# Reshaping a minibinder's interface with VapC

The starting design was a 71-residue minibinder that laid two helices against its target, the bacterial ribonuclease VapC.

Target sequence: MSAPAGPLDALGRVVVDASVAIKWFVPEIHAAAARRLLREGLTLLAPDLIWAEVANALWRKWREQELPAEAVEGILDDFRRYPLHITSGESLYDVAWPVAQGSGRTFYDSLYLALAMSNGCPMVTADLRFYNAIKDTPWGRYCLWVEDVP

Starting design: SEDEELKEKLIKNFRYDLFAEFAPIRKKIRSSGLSEKEVMRLLGEIRKIFFEIFEDYVEVLDEIFDDDDDD

Predicted complex (target, then binder):
Amino acid sequence: MSAPAGPLDALGRVVVDASVAIKWFVPEIHAAAARRLLREGLTLLAPDLIWAEVANALWRKWREQELPAEAVEGILDDFRRYPLHITSGESLYDVAWPVAQGSGRTFYDSLYLALAMSNGCPMVTADLRFYNAIKDTPWGRYCLWVEDVP
Amino acid sequence: SEDEELKEKLIKNFRYDLFAEFAPIRKKIRSSGLSEKEVMRLLGEIRKIFFEIFEDYVEVLDEIFDDDDDD
């Protein structure tokens, strides 16, 4: 059985990272693009690390006086209710480790690529440094820049 | 520069104020008795409005602070 061609819609699945998820709640550059991923027909995947990464990013924004504490609390409460399909980071170690070795990305970043590779679908990122480091490598076919999502 | 620092401070303060305005609205909607699906849809729509307000504000600041470099 084969699905029609289409880099994002053909599988209906995408991995999202914390840089994307933050933009669902915090008005920043690329937020409109990130919010387009919250549409029907897409299944949003992430490693369980995403919970800690989003929480830490919000904590930092609070520390830097970008968000009041009540906003952080509300965002965390709302985010846990989003229909993300979460995969244990432990189950991804065997794929993530070679990715980290070969790409020079952190093990944390490599978990996202590992999940995308394991599912045969792209990840979407709004982290330009990460994207630029990956786009011209063998792993780049699994990574979409957030503004390039149709 | 002093102009870039002022612009960044204005953006940061405006974003903070928008979150302060959103929080009580979120609290009221969360206590409304609506289903979780309806709450999340409504909060999403309201966040979209706040994002548009923020983007318009930043665009105005860009014009104000970037006009001095129009030589």
């Amino acid at each position: 059985m084969s699905a029609p061609a289409g880099p994002l819609d053909a599988l209906g699945r995408v991995v999202v990272d914390a840089s994307v998820a933050i933009k669902w709640f915090v008005p920043e550059i690329h937020a409109a693009a990130a919010r387009r991923l919250l549409r029907e027909g897409l299944t949003l995947l992430a490693p369980d690390l995403i919970w800690a990464e989003v929480a830490n990013a919000l904590w930092r924004k609070w520390r830097e006086q970008e968000l009041p504490a009540e906003a952080v609390e509300g965002i965390l409460d709302d985010f846990r209710r989003y229909p993300l399909h979460i995969t244990s980071g432990e189950s991804l170690y065997d794929v993530a480790w070679p990715v980290a070795q070969g790409s020079g990305r952190t093990f944390y970043d490599s978990l996202y690529l590992a999940l995308a590779m394991s599912n045969g679908c792209p990840m979407v990122t709004a982290d330009l440094r990460f994207y630029n480091a990956i786009k011209d490598t063998p792993w780049g076919r699994y990574c979409l820049w957030v503004e390039d999502v149709p | 520069s002093e102009d870039e620092e002022l612009k960044e401070k204005l953006i940061k303060n405006f974003r903070y104020d928008l979150f302060a305005e959103f929080a009580p609205i979120r609290k009221k909607i969360r206590s409304s008795g609506l289903s979780e699906k309806e709450v999340m849809r409504l909060l999403g729509e309201i966040r979209k409005i706040f994002f548009e307000i923020f983007e318009d504000y930043v665009e105005v600041l860009d014009e104000i602070f970037d006009d001095d470099d129009d030589d």

The binder's first helix ran from the target's E64–P68 stretch, past a loop containing V26 and P27, to the charged residues D77, D78 and R81. Its second helix returned from the target's R81 and Y82 toward F25, P27 and R35. The binder's F19 and F51 covered a largely nonpolar patch on the target, with salt bridges off to one side.

All structures and changes in binding described here were predicted by computation, not measured. Each step made two replacements in the binder and compared the variant with the running best, initially the starting design. Replacements were carried forward only when the variant was predicted to bind better.

## The nonpolar patch and the charged side

Step 1 combined F19->W with R30->D. F19 had rested against the target's V26, P27, L67, P68, A71 and I75, while R30 had paired with target D78 despite the nearby positive charge of R81. The variant was predicted to bind worse. W19 donated a hydrogen bond to the backbone of target F25 but lost V26, P68 and I75, and D30 paired with target R81 instead of D78. The new polar contacts may not have repaid the lost packing.

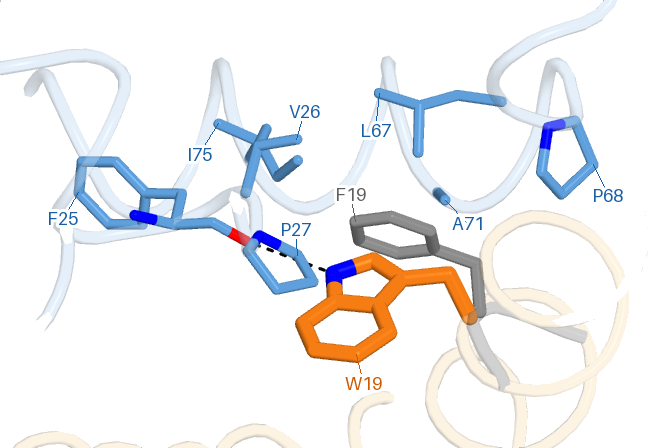
F19->W beside target V26, P27, L67 and I75, with the old side chain gray, the new one orange and the target's residues blue. Each close-up shows one of several predicted models, with close polar atoms joined by dashes; the text counts only contacts that most of the models share.

Step 2 made F19->V and E36->L, changing the same phenylalanine and a glutamate that had formed a salt bridge with target R81. The pair was predicted to weaken binding greatly. No reliable bound arrangement emerged, so there were no new contacts to inspect. Leucine could not have kept the salt bridge, but its effect could not be separated from that of the valine.

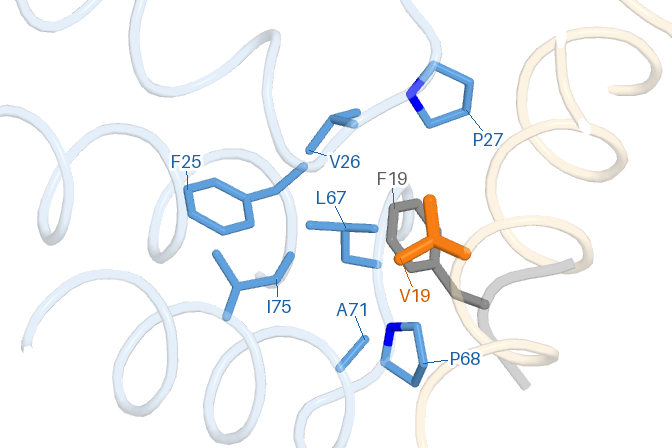
F19->V among target V26, P27, L67 and A71.

In step 3, R26->T accompanied R30->Y. R26 had hydrogen-bonded to the backbone of target G74 and formed salt bridges with D77 and D78, the latter shared with R30. This design was predicted to bind more weakly. T26 made no lasting contact, while Y30 lay against target D77, D78 and R81 and hydrogen-bonded to the last two. Neutral hydrogen bonds were probably a poor exchange for positive charges facing an acidic surface.

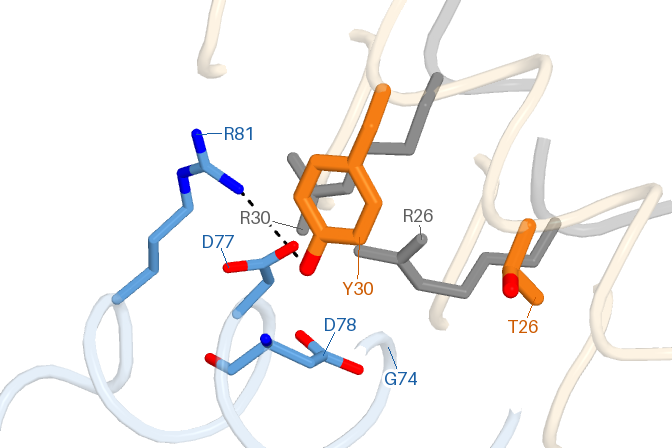
R30->Y and R26->T near target G74, D77, D78 and R81.

Step 4 paired R30->K with F51->W. R30 had bridged to target D78, and F51 had nestled against target F25, V26, P27, A31 and R35. Together the replacements were predicted to weaken binding sharply. K30 switched to target D77, and W51 gained target W24 but lost A31. The larger ring may have fitted less well, although these modest shifts did not explain so large a loss.

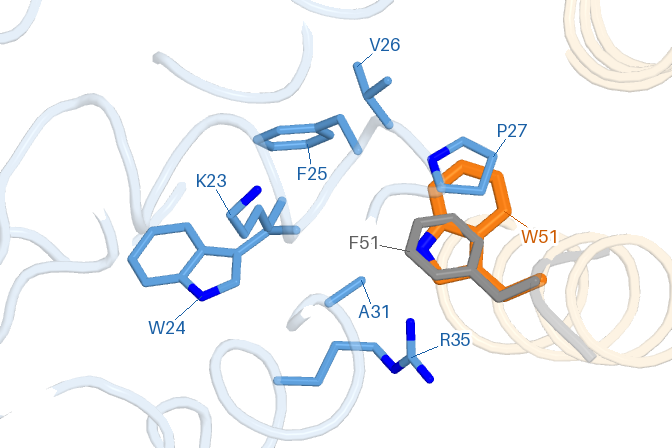
F51->W beside target W24, F25, P27, A31 and R35.

## Along the length of the interface

Step 5 introduced E36->D and I46->T. E36 had paired with target R81, whereas I46 had no regular partner on the target. Predicted binding was essentially unchanged. The shorter D36 only grazed target R81, and T46 stayed clear of the interface. A close salt bridge therefore seemed dispensable here, at least while a negative charge remained nearby.

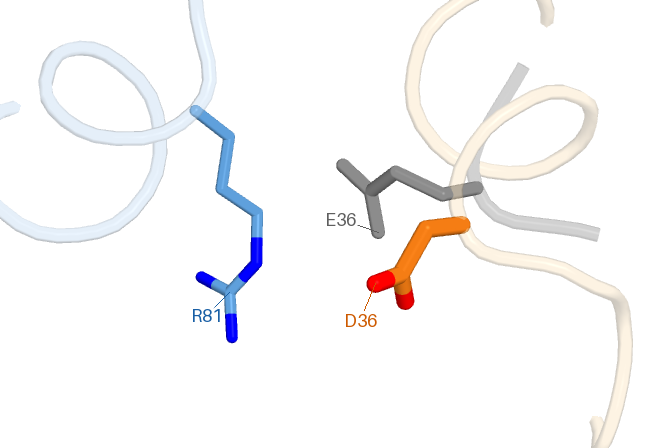
E36->D next to target R81.

Step 6 brought in K12->Y and A23->Y. K12 had hydrogen-bonded to the backbone of target E64 and leaned on Q65 and E66, and A23 had touched target E70. The variant was predicted to bind about as well as the running best. Y12 merely brushed target E66, while Y23 spread over target A71, G74 and I75. The binder's R26 also lost its hydrogen bond to target G74. Added packing may have offset the lost hydrogen bonds.

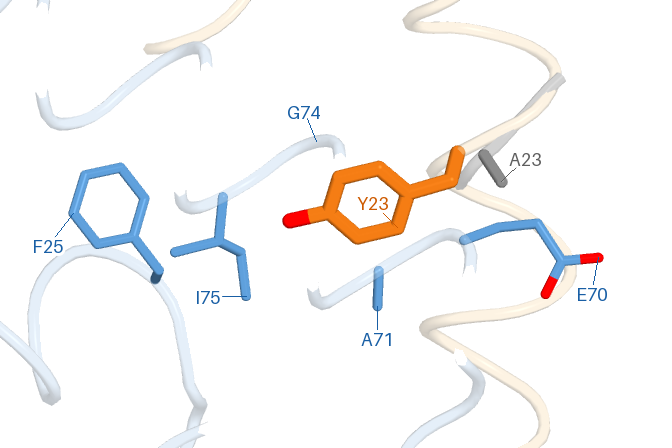
A23->Y near target E70, A71, G74 and I75.

Step 7 combined R26->K with M40->L. R26 had engaged target G74, D77 and D78, and M40 had lain against target D78 and Y82. The result was predicted to bind worse. K26 kept the hydrogen bond to G74 and the salt bridge to D78 but lost D77, while L40 contacted target R81 and Y82. Lysine's single amino group may have been unable to serve both acids as arginine's broad guanidinium had, though the leucine could also have contributed.

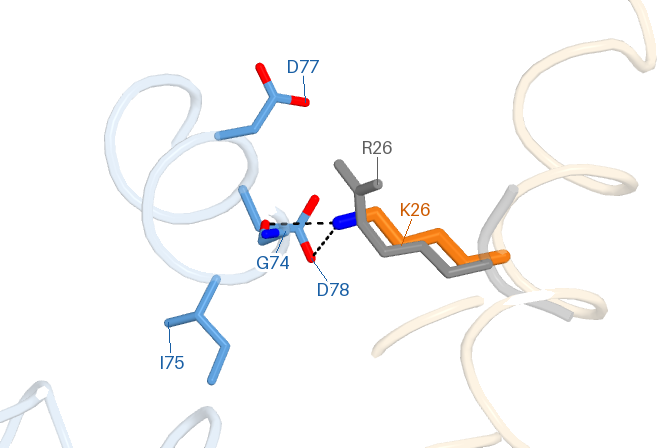
R26->K facing target G74, D77 and D78.

Step 8 made F19->Y and E36->V, replacing the ring on the target's nonpolar patch and the acid paired with target R81. This variant was predicted to bind far more weakly. Y19 hydrogen-bonded to the backbone of target F25 but gave up V26 and I75, and V36 scarcely reached target R81. Both nonpolar residues tried at binder position 36 had now accompanied large losses, whereas aspartate had not. That suggested a role for the charge, although position 19 had changed too in both cases.

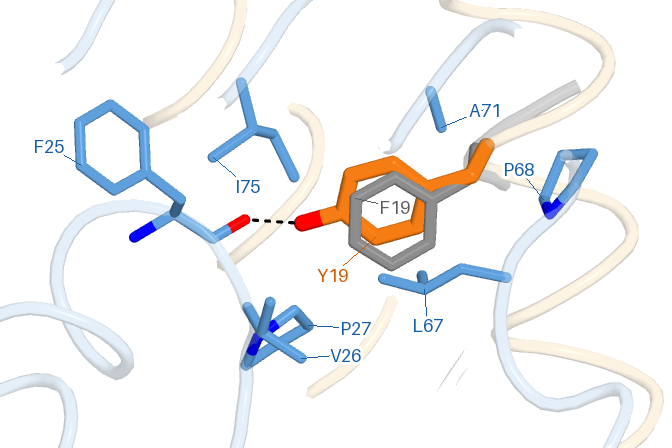
F19->Y beside target F25, V26, P27, L67 and I75.

## Around the target's P27 loop

In step 9, R26->F came with F51->S. R26 had reached the target's G74, D77 and D78, and F51 had covered the surface from target F25 to R35. The replacements were predicted to weaken binding severely, and the variant could not be placed on the target with confidence. Phenylalanine could form no salt bridges and serine offered little nonpolar surface, so either might have been responsible.

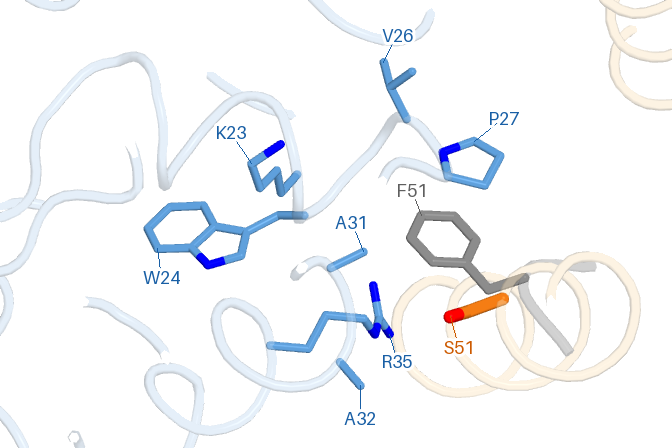
F51->S near target V26, P27, A31 and R35, with the variant laid onto the earlier design's pose.

Step 10 paired R15->V with F54->D. Both old residues had pressed against target P27, and R15 had also hydrogen-bonded to its backbone. The design was predicted to bind much worse, again without a dependable model of the complex. Valine's side chain could not donate that hydrogen bond, and aspartate would have put a charge against the proline's nonpolar ring. Both were plausible costs.

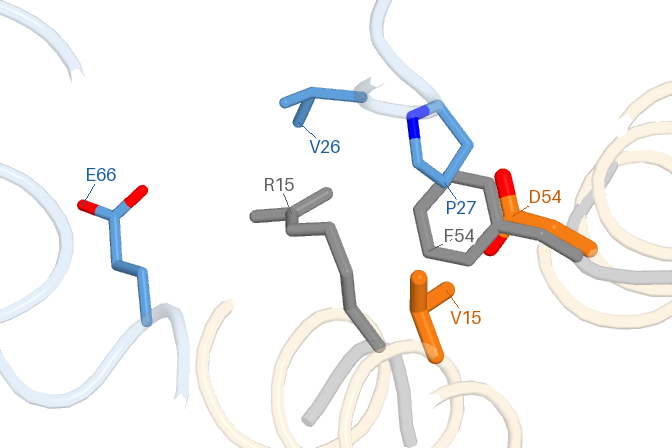
R15->V and F54->D near target V26, P27 and E66, with the variant laid onto the earlier design's pose.

Step 11 introduced R15->K and K48->D. R15 had held target P27 through packing and a backbone hydrogen bond, while K48 had made no persistent contact. The variant was predicted to bind more tightly and became the running best, with both replacements carried forward. K15 preserved the hydrogen bond and added a salt bridge to target E66, and D48 formed one with target R35. Better charge matching probably helped, but neither replacement could be credited alone.

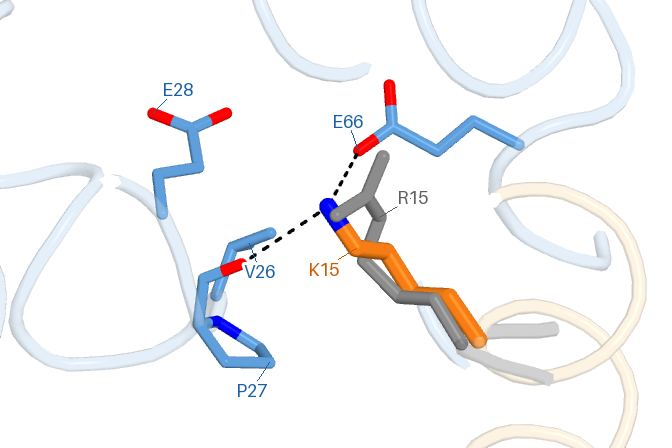
R15->K among target V26, P27, E28 and E66.

Step 12 made K15->R and F19->V. K15 had linked target P27 and E66, and F19 had covered target V26, P27, L67, P68 and A71. Predicted binding stayed about level with the running best. R15 kept the hydrogen bond to P27 and lay against V26 but lost E66, while V19 touched just P27 and L67. A small nonpolar residue was thus tolerated at position 19 in this setting, which suggested that the large loss in step 2 had not come from valine alone.

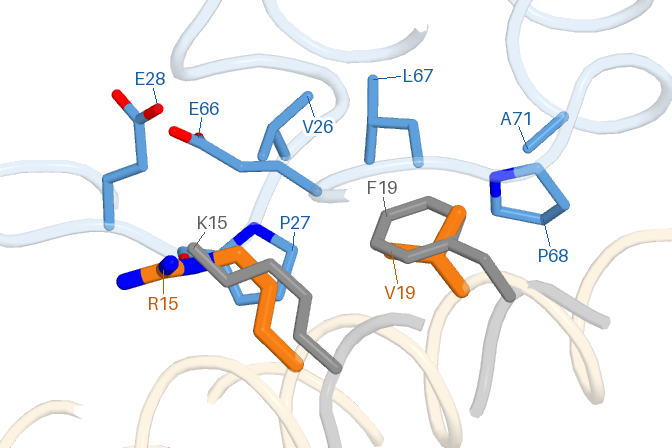
F19->V and K15->R near target V26, P27, E66 and L67.

Step 13 combined F19->M with D48->S, replacing the ring on the target's nonpolar patch and the acid paired with target R35. The pair was predicted to strengthen binding, and this variant became the running best. M19 settled against target P27, L67 and A71, S48 only skimmed target R35, and the binder's K15 came near the like-charged K61 of the target. These contacts did not account for the gain. Flexible methionine may have fitted more comfortably than a rigid ring, but it was never tested alone.

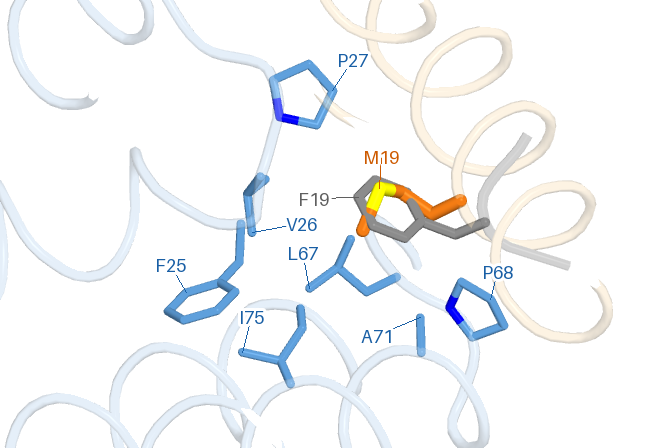
F19->M beside target P27, L67, P68 and A71.

## The flanks of the nonpolar patch

Step 14 made K12->A and R47->Y. K12 had contacted target E66 and the backbone of E64, while R47 had lain along target F25 and formed a salt bridge with D78. The variant was predicted to bind far worse. A12 lost touch with the target, and Y47 kept F25 but offered D78 only a hydrogen bond. The binder's K15 also lost its hydrogen bond to target P27. Since replacing K12 had been tolerated in step 6, the missing charge at position 47 was a reasonable but unproven suspect.

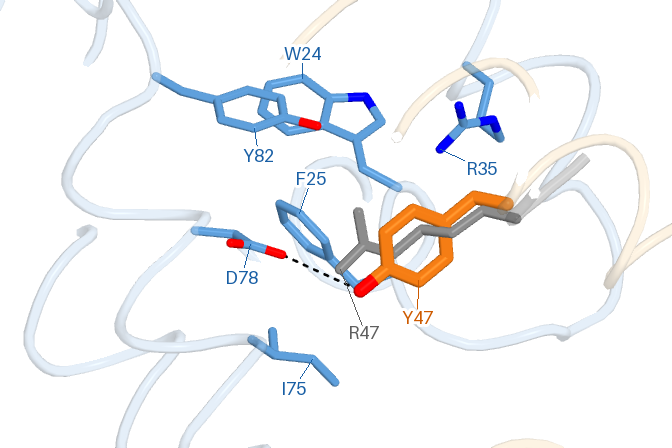
R47->Y near target F25, D78 and Y82.

Step 15 paired F51->H with F65->D. In the running best, F51 had touched target W24, F25, V26, P27, A31 and R35, whereas F65 had lain outside the interface. These changes were predicted to weaken binding markedly. H51 retained only target A31, D65 found no partner, and the binder's K15 again lost its hydrogen bond to target P27. The smaller, more polar ring probably suited this surface poorly, though an effect of D65 on the binder's own fold remained possible.

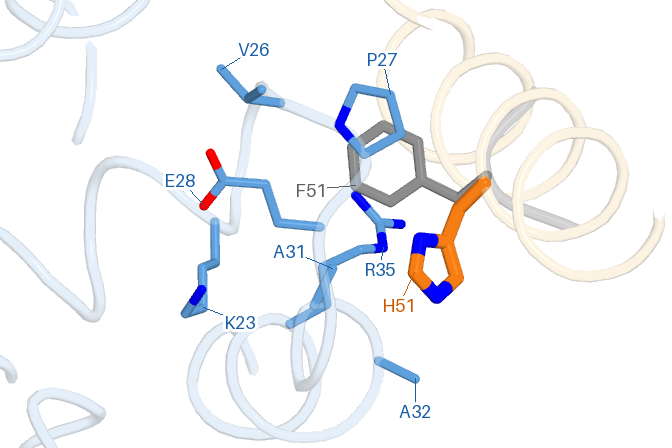
F51->H beside target V26, P27, A31 and R35.

In step 16, Y16->F accompanied G44->S. Y16 had stretched along target Q65, E66, L67 and P68, and G44 had lacked any stable contact. The prediction showed no appreciable change in binding. F16 covered the same residues, suggesting that the ring mattered more than its hydroxyl. S44 hydrogen-bonded to target R35 without evident benefit, perhaps because such bonds largely substitute for bonds to water.

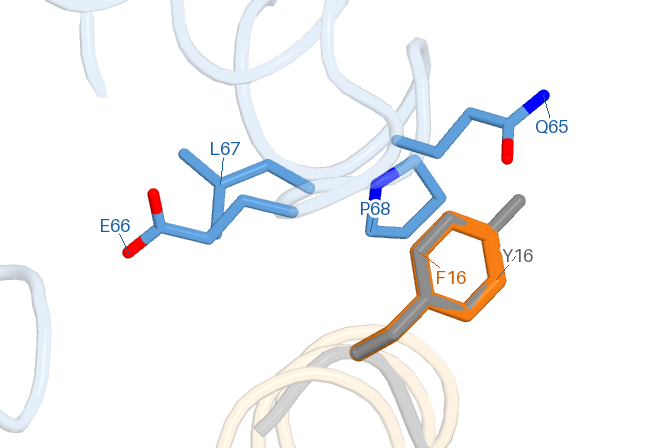
Y16->F along target Q65, E66, L67 and P68.

Step 17 combined Y16->F with R26->M. Y16 had rested on the target's Q65–P68 stretch, and R26 had engaged target G74, D77 and D78. This design was predicted to bind much more weakly, and its position on the target was left uncertain. Because F16 had been tolerated in step 16, the likelier cause was M26, which had a long side chain but no charge for the target's acids.

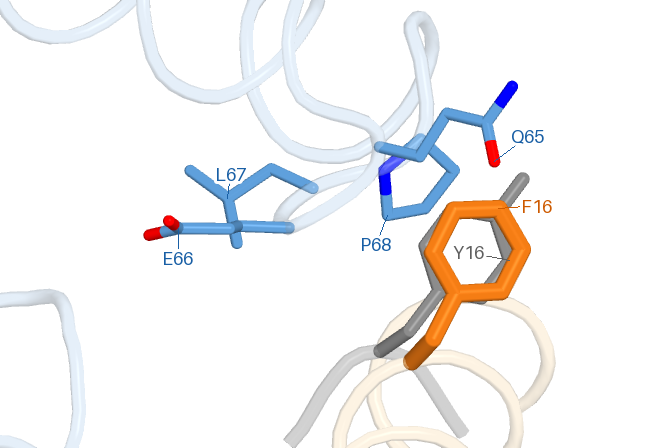
Y16->F shown with target Q65, E66, L67 and P68.

Step 18 introduced K15->R and G44->S. K15 had touched target V26 and P27 and paired with E28 and E66, close to K61, while G44 had no fixed partner. The variant was predicted to bind about equally well. R15 kept its packing and hydrogen bond at target P27 but made neither salt bridge, and S44 again bonded to target R35. The backbone hydrogen bond, available to either basic residue, may have mattered more than the salt bridges.

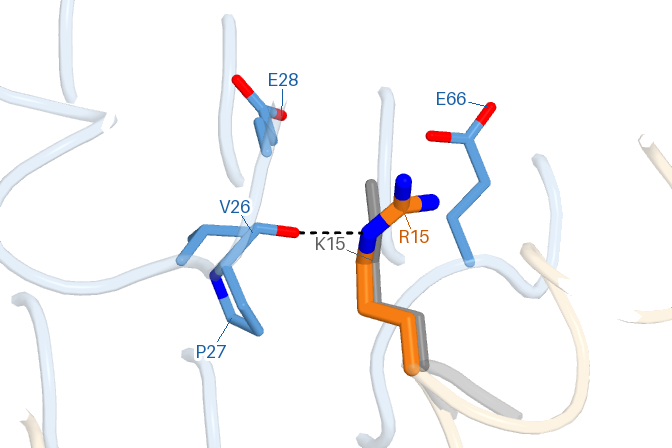
K15->R near target V26, P27, E28 and E66.

Step 19 made K9->E and E55->D. K9 had made no consistent contact, and E55 had just grazed target A32. Predicted binding hardly moved. Neither new residue engaged the target, so both positions probably lay too far out to matter much.

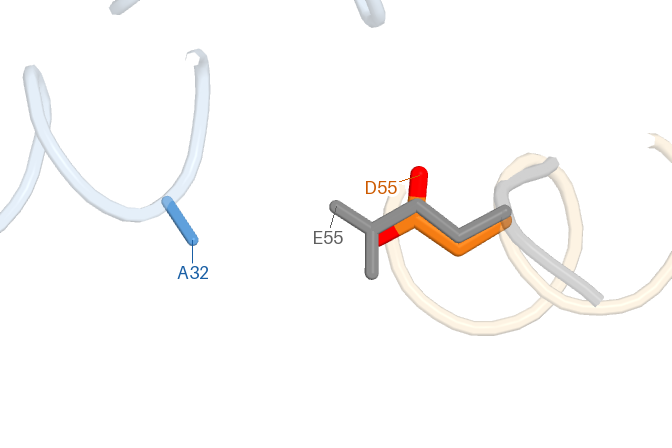
E55->D near target A32.

## What this target wants from a binder

The best design overall came from step 13. It differed from the start by R15->K, F19->M and K48->S, and was predicted to bind better, with a confidently modelled interface.

Final design: SEDEELKEKLIKNFKYDLMAEFAPIRKKIRSSGLSEKEVMRLLGEIRSIFFEIFEDYVEVLDEIFDDDDDD

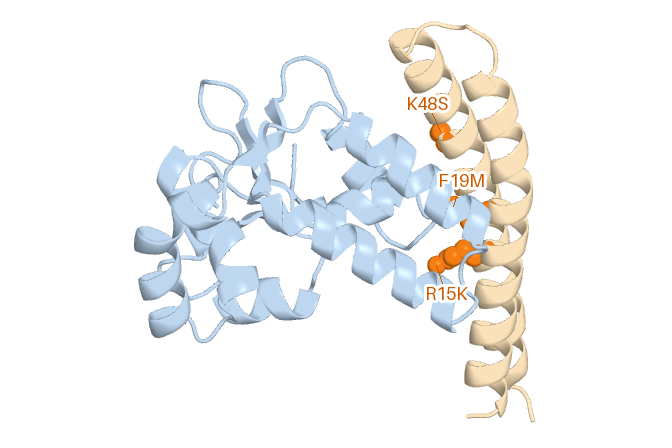
The whole final complex, with the target pale blue, the binder pale orange and the side chains that differ from the start as orange spheres.

Because replacements came in pairs, the preferences at single positions remained inferences. Around target P27, the predictions favored nonpolar cover from binder positions 19, 51 and 54. Position 19 took methionine, phenylalanine or, in one setting, valine, while tryptophan and tyrosine appeared only in designs predicted to bind more weakly. Phenylalanine was favored at 51 and 54. Beside this patch, the predictions favored lysine or arginine at 15 to reach the backbone of target P27, and an aromatic ring at 16 against target Q65–P68.

On the charged side, the predictions favored keeping the binder's arginines at 26, 30 and 47 facing target D77 and D78, with an acid at 36 near target R81. The support was strongest for R26, since even lysine there accompanied a predicted loss. The changes to avoid were those that removed these charges, resized F51 or put polar groups in place of F51 or F54. Extra hydrogen bonds or salt bridges did not reliably improve predicted binding, so the predictions favored preserving the nonpolar fit and existing charge pairs over simply adding contacts.